Changing a minibinder against dephospho-CoA kinase from Nitrospinaceae

Target sequence: MSILIGLTGNTGSGKSLAASYFKELGAFIIDADLICRQLVVPYKPAWKEIVGQFGKKYLNFDKTLNRSKLAIEIFQNDIKRAALESILHPRVIAEEKNIYFDCQKLDPQAIVIIDSALLIESKNYKNVDKVIIIKSNEELQIKRVMNRDNKSRAAVKKRIQSQMSLEKKMIYADYIIDNTNNRDLLKIQVHKLYTTLKSFL

Starting binder: MTEEEKKEDIKEELLAGFRPEQREEALKLFEEIMKKGGKGLDLDNEYSRQRASDKIRLIILSYFRSGKSLEDLLKDLAK

Here is the predicted structure of the unmutated complex.
């Protein structure tokens, strides 16, 4: 019996670091953002649909999608946002299921984790057995993202505040991992939770 | 990228997904898997190499946890 886990957290929460600790322990990580980027590589089916519905004005010179320009447009237009989501979400979910089936074929006791920033917002949380949320606090998130992305405090704070609040996300959590301290304490919590998840197999 | 660079890229990604004490054996099994089925892997871009690394890691972890041979695991995954 395998288990499918959703892992989420707001930008700067340490979700990627937590995912790396789960991976080292033996979990299989499905990177939802990477899947999404691959779905929209030029001339793939999702790319063709986006170009067909949104036009070539959202393409860079090399035919890749101008993600910044598209993001601005869909932020301002609910109909276009829904259209983009209807193209992408089913394909992301289908690829995640295919990867999960591969894991189950070879390891019936697999722990498989969907690593997704938009797990809750996309409603993909409905497709997993358990939800893990990595929590932090806003000031730590700002510092981490500024250091990582070399961006101004104002720009980073605006991005963090545009996301669903941690309070709202926590309603969906089966487990919470607290990353307000150091990496060692994060690792200990990941190890403890991994042991709990293994007990369900 | 050369074929050696592609293989090294996959190897680095793979080993990061194992505890330090498992890495010597995981590397040995990686070399066996690449010999037996490496020609069928798509290594032409970063995503394809990541997917190949993930599949090889799945095979190795399944080998550690089951009594199946690498050949049987490769067959099972291909279905």
């Amino acid at each position: 019996m395998s288990i499918l886990i959703g892992l989420t957290g707001n930008t700067g929460s340490g979700k990627s670091l937590a995912a790396s600790y789960f991976k080292e322990l033996g979990a299989f990580i499905i990177d939802a953002d990477l899947i999404c980027r691959q779905l929209v590589v030029p001339y793939k089916p999702a790319w063709k649909e986006i170009v067909g519905q949104f036009g070539k004005k959202y393409l860079n010179f090399d035919k890749t999608l101008n993600r910044s320009k598209l993001a601005i447009e869909i932020f301002q237009n609910d109909i276009k946002r829904a259209a983009l989501e209807s193209i992408l979400h089913p394909r992301v979910i289908a690829e995640e299921k295919n990867i999960y089936f591969d894991c189950q074929k070879l390891d019936p006791q697999a722990i498989v984790i969907i690593d997704s920033a938009l797990l809750i917002e996309s409603k993909n949380y409905k497709n997993v057995d358990k939800v893990i949320i990595i929590k932090s606090n806003e000031e730590l998130q700002i510092k981490r993202v500024m250091n990582r992305d070399n961006k101004s405090r104002a720009a980073v704070k605006k991005r963090i505040q545009s996301q669903m609040s941690l309070e709202k996300k926590m309603i969906y959590a089966d487990y919470i991992i607290d990353n307000t301290n150091n990496r060692d304490l994060l690792k200990i919590q990941v190890h403890k939770l991994y042991t709990t998840l293994k007990s369900f197999l | 990228m050369t074929e050696e660079e592609k293989k090294e890229d996959i190897k680095e990604e793979l080993l990061a997904g194992f505890r330090p004490e498992q890495r010597e054996e995981a590397l040995k099994l990686f070399e066996e898997i690449m010999k037996k089925g490496g020609k069928g892997l798509d290594l032409d871009n970063e995503y394809s190499r990541q997917r190949a690394s993930d599949k090889i890691r799945l095979i190795i972890l399944s080998y550690f946890r089951s009594g199946k041979s690498l050949e049987d695991l490769l067959k099972d995954l291909a279905k």

All structures and effects on binding described here come from computation, not from experiment.

Variant 1. L58A is predicted to make the binder bind better than the starting design. On binder helix 3, Leu58 rests against target Phe28, Cys103 and Leu106. Alanine gives up only Cys103, while binder Tyr47 gains target Glu95 and Ile99 and binder Lys55 reaches target Leu106. The smaller side chain probably lets the helix settle closer. This becomes the running best.

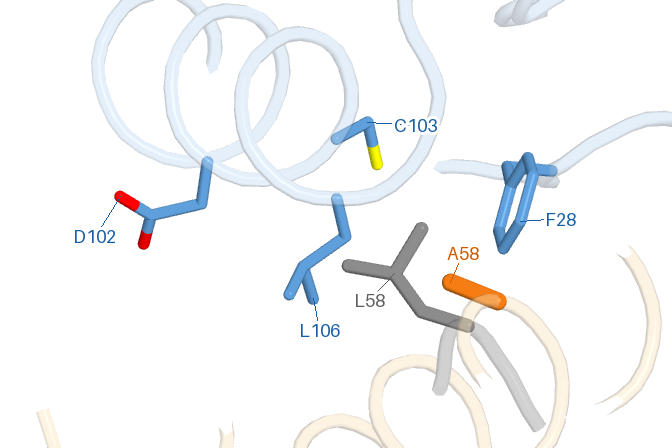
L58A, with the old side chain in gray, the new one in orange, and target Phe28, Asp102, Cys103 and Leu106 in blue. Here and below, any dashes link polar atoms that lie close in one sampled model; the text goes by what most predictions agree on, which may be fewer bonds.

Variant 2. With Q50Y included, the binder is expected to underperform the running best. Tyrosine keeps this helix 3 position against target Leu34 and adds a hydrogen bond to the backbone of target Ile29. However, binder Arg23 loses its salt bridge to target Glu24, and binder Asp54 leaves target Phe28. Those losses may outweigh the local gain, and Gln50 stays.

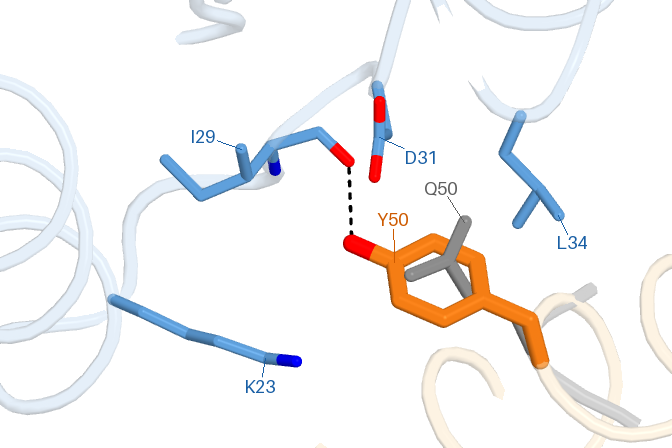
Q50Y with target Lys23, Ile29, Asp31 and Leu34.

Variant 3. The binding call for D54L, R57Q and I59V, all on helix 3, is a predicted gain. Leu54 replaces a charge with a hydrocarbon beside target Phe28, a natural match for an aromatic ring. Gln57 keeps arginine's hydrogen bonds to the backbone of target Gly26 and Ala27, but leans on Phe28 instead of Lys23. Val59 only grazes target Leu106. Binder Ala16 also gains contact with target Lys23 and a backbone hydrogen bond with Glu24. No single change can be credited, and all three go into the running best.

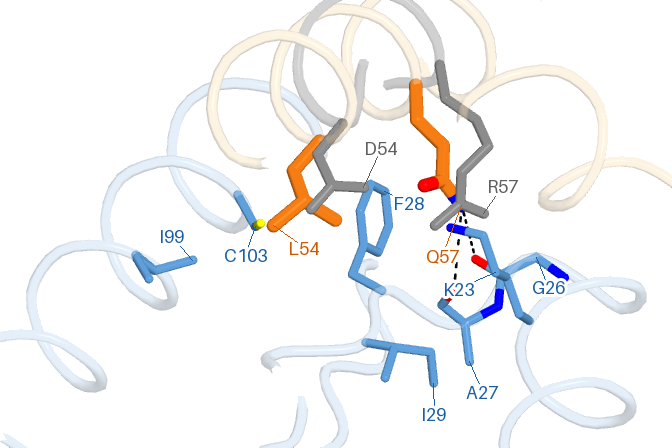
R57Q and D54L with target Lys23, Gly26, Ala27, Phe28, Ile29, Ile99 and Cys103.

Variant 4. The binder is changed by A16V, and a large impairment of binding is predicted. Valine on helix 1 still touches target Lys23, but binder residues 16 and 19 lose their backbone hydrogen bonds with target Glu24. A branched side chain likely holds the two main chains too far apart. Ala16 is kept.

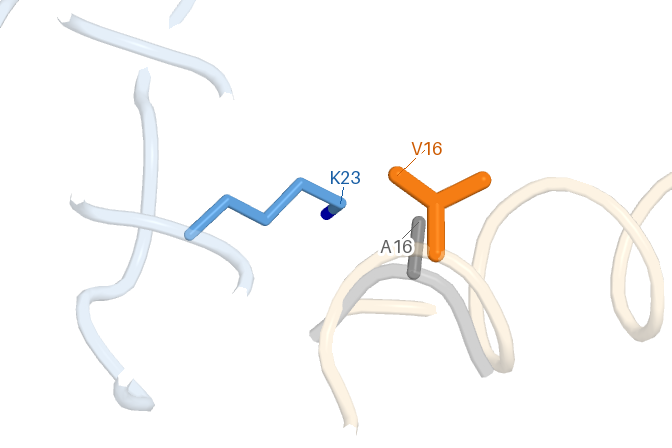
A16V beside target Lys23.

Variant 5. The computed verdict on L77P is sharply reduced binding. Leu77, on helix 4, only brushes target Leu106, and proline is similarly marginal near Lys105 and Leu106. The losses are elsewhere: binder Ala16 and Arg19 let go of the target Glu24 backbone, and binder Tyr47 leaves target Ile35. Binder Arg65 also ends up near the like charge of target Lys198. Proline may distort the helix and shift the whole pose, so Leu77 stays.

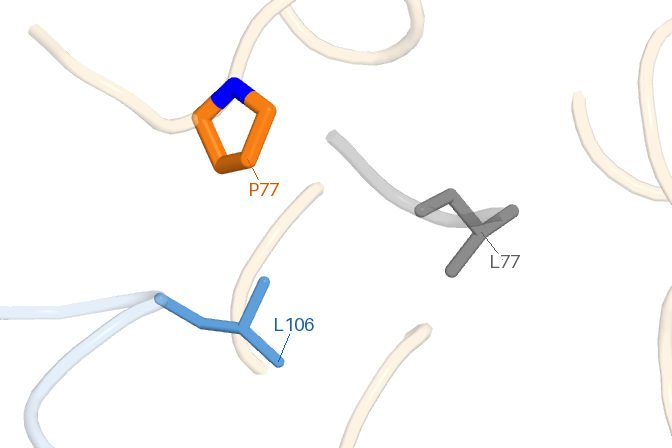
L77P near target Leu106, with the old binder laid onto the new pose.

Variant 6. The predicted effect of K79R on binding is about neutral. At the binder's C-terminus, either positive side chain makes only glancing contact with target Lys105. Binder Lys55 and Asp76 lose contact with target Asp102 and Lys105, respectively, at little apparent cost. The running best is unchanged.

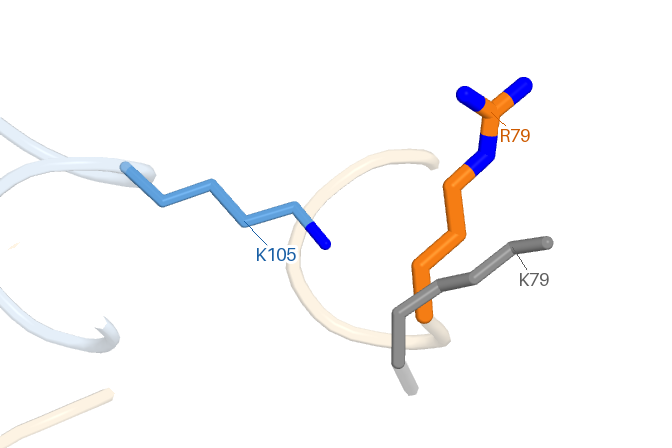
K79R near target Lys105.

Variant 7. F18W makes the binder bind worse in the prediction. Phe18, in the loop after helix 1, skims target Lys23 and Glu24, whereas tryptophan has no steady target contact. Binder Ala16 and Arg19 lose their backbone hydrogen bonds with target Glu24, suggesting that the larger ring displaces the loop. New hydrogen bonds from binder Glu13 and Gln50 do not appear to compensate, and Phe18 remains.

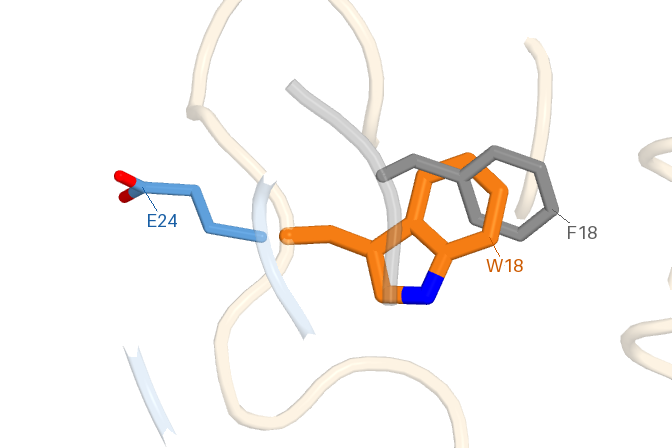
F18W near target Glu24.

Variant 8. Carrying A58G, the binder is expected to fall far behind the running best. Alanine's methyl group sits against target Phe28 and Leu106, which glycine hardly reaches. Along helix 3, binder Ser62 loses its hydrogen bond to the target Leu106 backbone, and binder Tyr47 and Lys55 lose target Ile99 and Asp102. Glycine probably leaves a gap and loosens the helix. Ala58 stays.

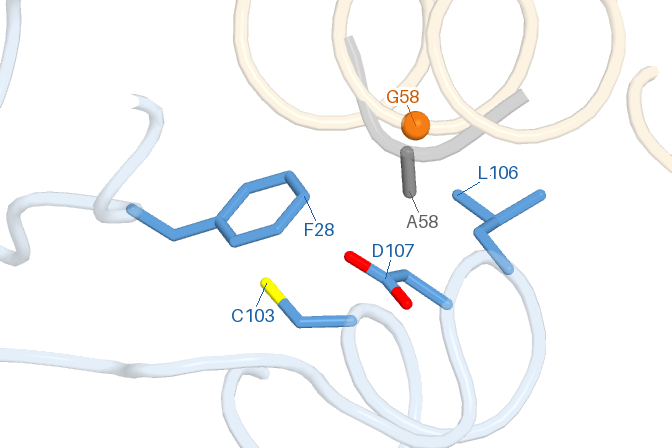
A58G with target Phe28, Cys103, Leu106 and Asp107.

Variant 9. The call for A58M is a predicted loss of binding. Methionine keeps target Phe28 and extends to Asp102 and Cys103, but gives up Leu106. Binder Tyr47 and Lys55 lose target contacts, including those with Ile99 and Leu106 that arrived with L58A. Taken with leucine and glycine, this suggests that the spot needs a methyl group and has little room for more. Alanine is retained.

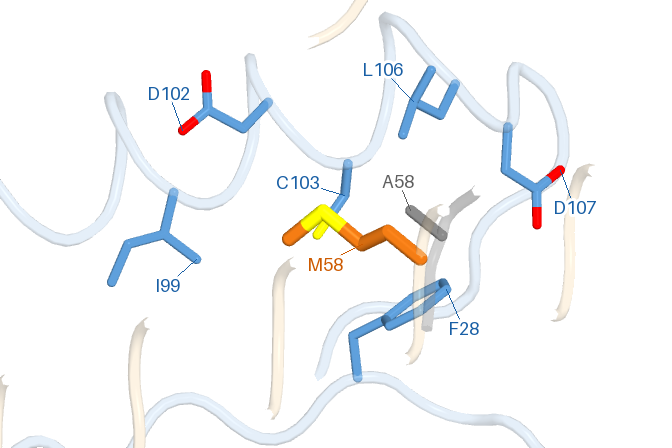
A58M with target Phe28, Ile99, Asp102, Cys103, Leu106 and Asp107.

Variant 10. The binder takes P20H, R65Y and L77Q together, and what follows is a severe predicted impairment. Beforehand, Pro20 on helix 2 lies against target Glu24, Arg65 on helix 3 forms a salt bridge with target Asp107 and touches Gln109, and Leu77 is peripheral. The variant cannot be placed on the target with confidence, so its contacts are unknown. Tyrosine cannot supply arginine's charge, but the blame cannot be assigned to one change. None is kept.

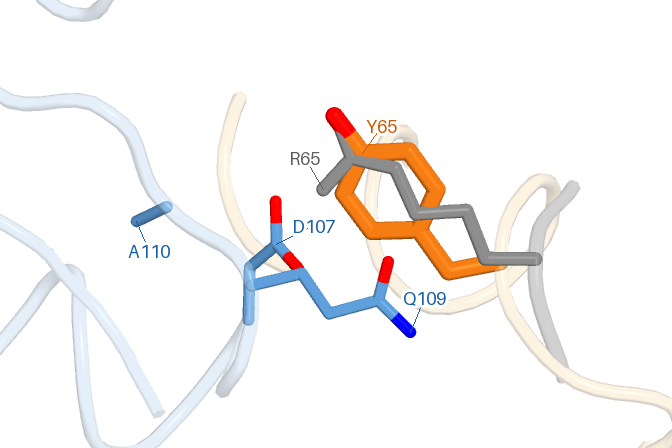
R65Y with target Asp107, Gln109 and Ala110, the variant laid onto the earlier design's pose.

Variant 11. The verdict on Q50Y, now in a binder carrying D54L, R57Q and I59V, is improved predicted binding. Tyrosine keeps target Leu34 and hydrogen bonds to the backbone of Asp31 as well as Ile29. Binder Glu46, Tyr47 and Lys55 give up some contacts, but the Arg23 salt bridge and the contact of position 54 with target Phe28, lost in variant 2, survive. The changed neighbors may let the ring fit, which is a reason to retry a change once its surroundings differ. Tyr50 joins the running best.

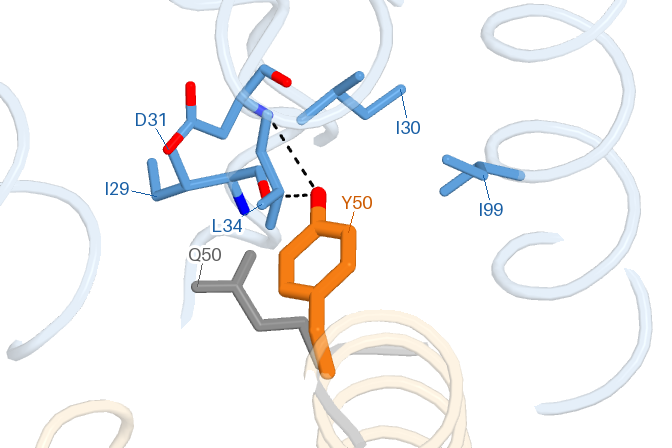
Q50Y with target Ile29, Ile30, Asp31, Leu34 and Ile99.

Variant 12. The modelled effect of A16S on binding is essentially neutral. Like alanine, serine nestles against target Lys23 and preserves the backbone hydrogen bond with target Glu24. Set beside valine, this suggests that small size matters more here than polarity. The running best keeps Ala16.

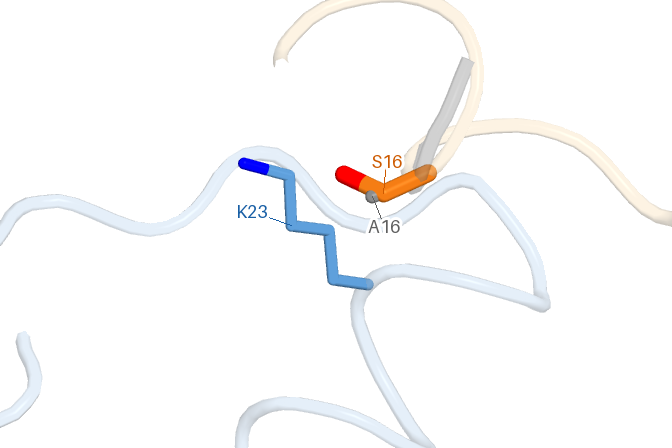
A16S beside target Lys23.

Variant 13. E13L leaves the binder binding about the same, by prediction. Glu13 on helix 1 forms a salt bridge with target Lys23, which leucine only brushes. The bridge seems to add little, perhaps because water competes for both charges. The change is not carried forward.

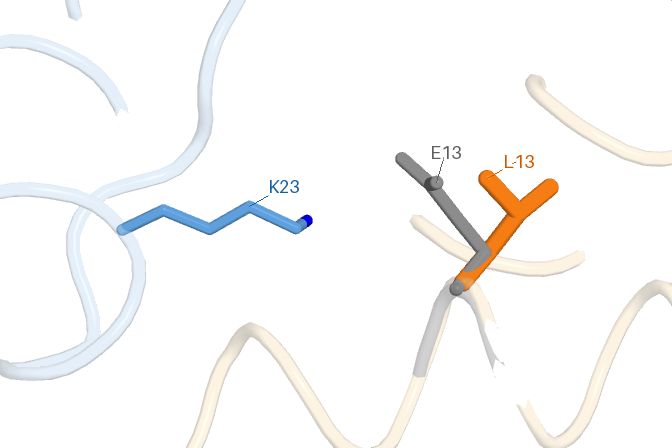
E13L beside target Lys23.

Variant 14. With Y47W, L54K and S62H on helix 3, the binder is expected to trail the running best badly. Trp47 keeps the hydrogen bond to target Glu95 and trades Leu34 for Ile99. His62 still bonds to the target Leu106 backbone. Lys54, however, abandons target Phe28 and brings a positive charge near target Lys23, and binder Ala16, Pro20 and Arg23 all lose their hold on target Glu24. Repulsion is a plausible cause, though it is not isolated. All three changes are dropped.

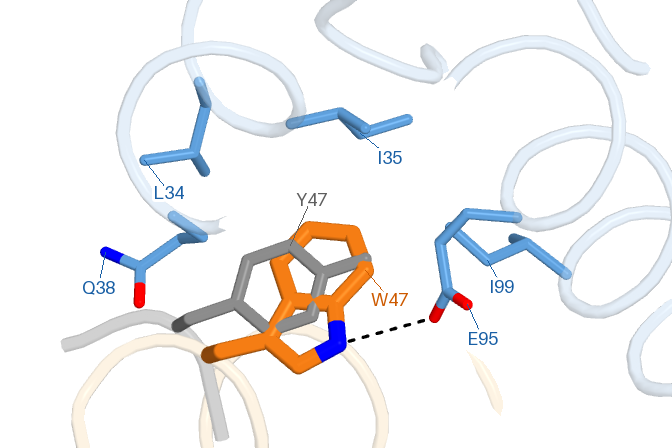
Y47W with target Leu34, Ile35, Gln38, Glu95 and Ile99.

Variant 15. The computed binding call for D76Y is no real change. Asp76 on helix 4 scarcely reaches target Leu106, while tyrosine lies against it. That is a reasonable hydrophobic pairing, but extra contact at this edge brings no evident benefit. Asp76 stays.

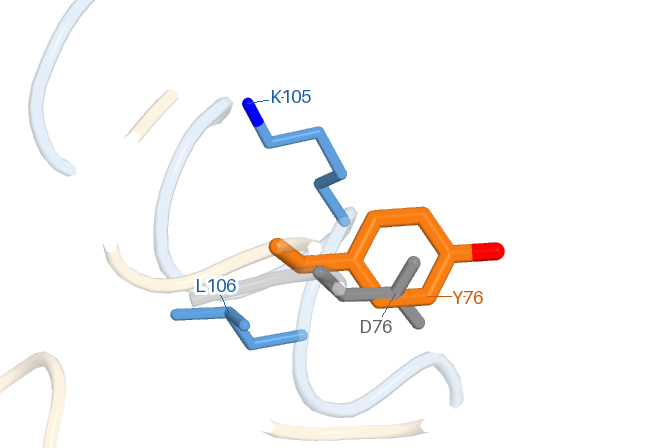
D76Y with target Lys105 and Leu106.

Variant 16. The binder is changed by Y47F, L54V and A58G, and a large drop in binding is predicted. Without a hydroxyl, Phe47 loses the hydrogen bond to target Glu95, and it also swaps Ile35 for Ile99. Val54 still meets target Phe28, but Gly58 makes little contact with Phe28 or Leu106. Binder Ala16 and Arg19 lose their backbone links to target Glu24. A58G alone was very costly in an earlier background, so it may explain much of this, leaving the other two changes unjudged. The running best stands.

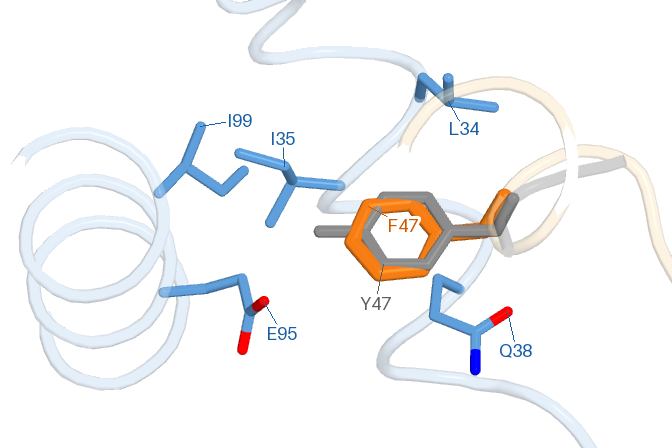
Y47F with target Leu34, Ile35, Gln38, Glu95 and Ile99.

Variant 17. The verdict on R23H is roughly unchanged binding in the model. Binder Arg23, on helix 2, forms a salt bridge with target Glu24, while the shorter, mostly neutral histidine makes no lasting target contact. This bridge looks dispensable, so its loss alone probably does not explain variant 2. Arg23 stays.

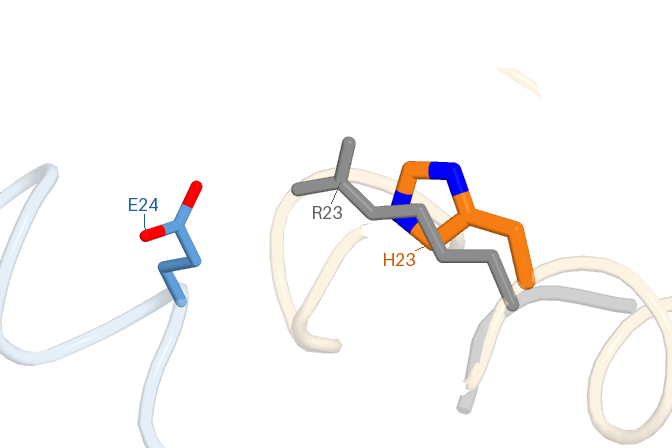
R23H near target Glu24.

Variant 18. The predicted effect of E13N, R19P and Y50Q on binding is negative. Asn13 replaces the salt bridge to target Lys23 with hydrogen bonds. Loop residue Pro19, which has no amide hydrogen, loses arginine's backbone hydrogen bond with target Glu24 and its contact with Leu25. Gln50 keeps target Leu34 but loses the bonds to the Ile29 and Asp31 backbone. That reversal undoes variant 11 and likely contributes, though the proline may too. None of these changes is kept.

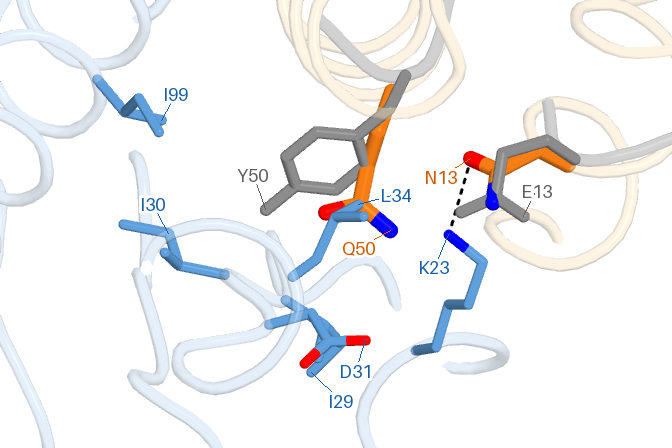
Y50Q and E13N with target Lys23, Ile29, Ile30, Asp31, Leu34 and Ile99.

The best design overall is variant 11, which carries Q50Y, D54L, R57Q, L58A and I59V. It is predicted to bind far better than the starting binder, with a confidently modelled interface.

Final binder: MTEEEKKEDIKEELLAGFRPEQREEALKLFEEIMKKGGKGLDLDNEYSRYRASLKIQAVILSYFRSGKSLEDLLKDLAK

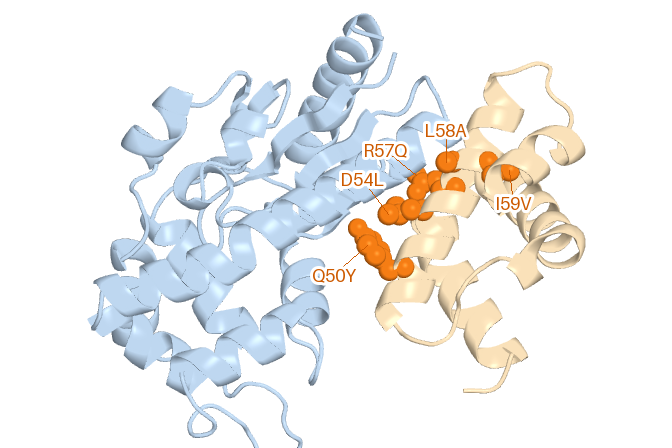
The final complex, with the target in pale blue, the binder in pale orange and the side chains that differ from the start as orange spheres.

For this target, the predictions favor binder helix 3 lying close against target Phe28 and Leu106. Binder position 58 does best with alanine, ahead of leucine, methionine and glycine. Around it, the favored arrangement puts binder Leu54, Gln57 and Leu61 against target Phe28, with Gln57 also bonding to the target Gly26 and Ala27 backbone. In that setting, tyrosine at binder position 50 is preferred for reaching the backbone of target Ile29 and Asp31.

The best model also pairs binder Tyr47 with target Leu34, Ile35, Gln38 and Glu95, and binder Arg51 with target Glu95 and Asp102. At the other end of the helix, binder Ser62 bonds to the target Leu106 backbone and Arg65 pairs with target Asp107. None of these four was changed alone, so their individual worth is uncertain.

The other apparent anchor is the backbone of target Glu24, held by binder residues 16 and 19. The predictions favor alanine or serine at 16 and phenylalanine over tryptophan at 18. They are largely indifferent to the salt bridges from binder positions 13 and 23, and to the changes tried at 76 and 79. They argue against valine at 16, proline at 77 and, less certainly, a positive charge at 54 or proline at 19.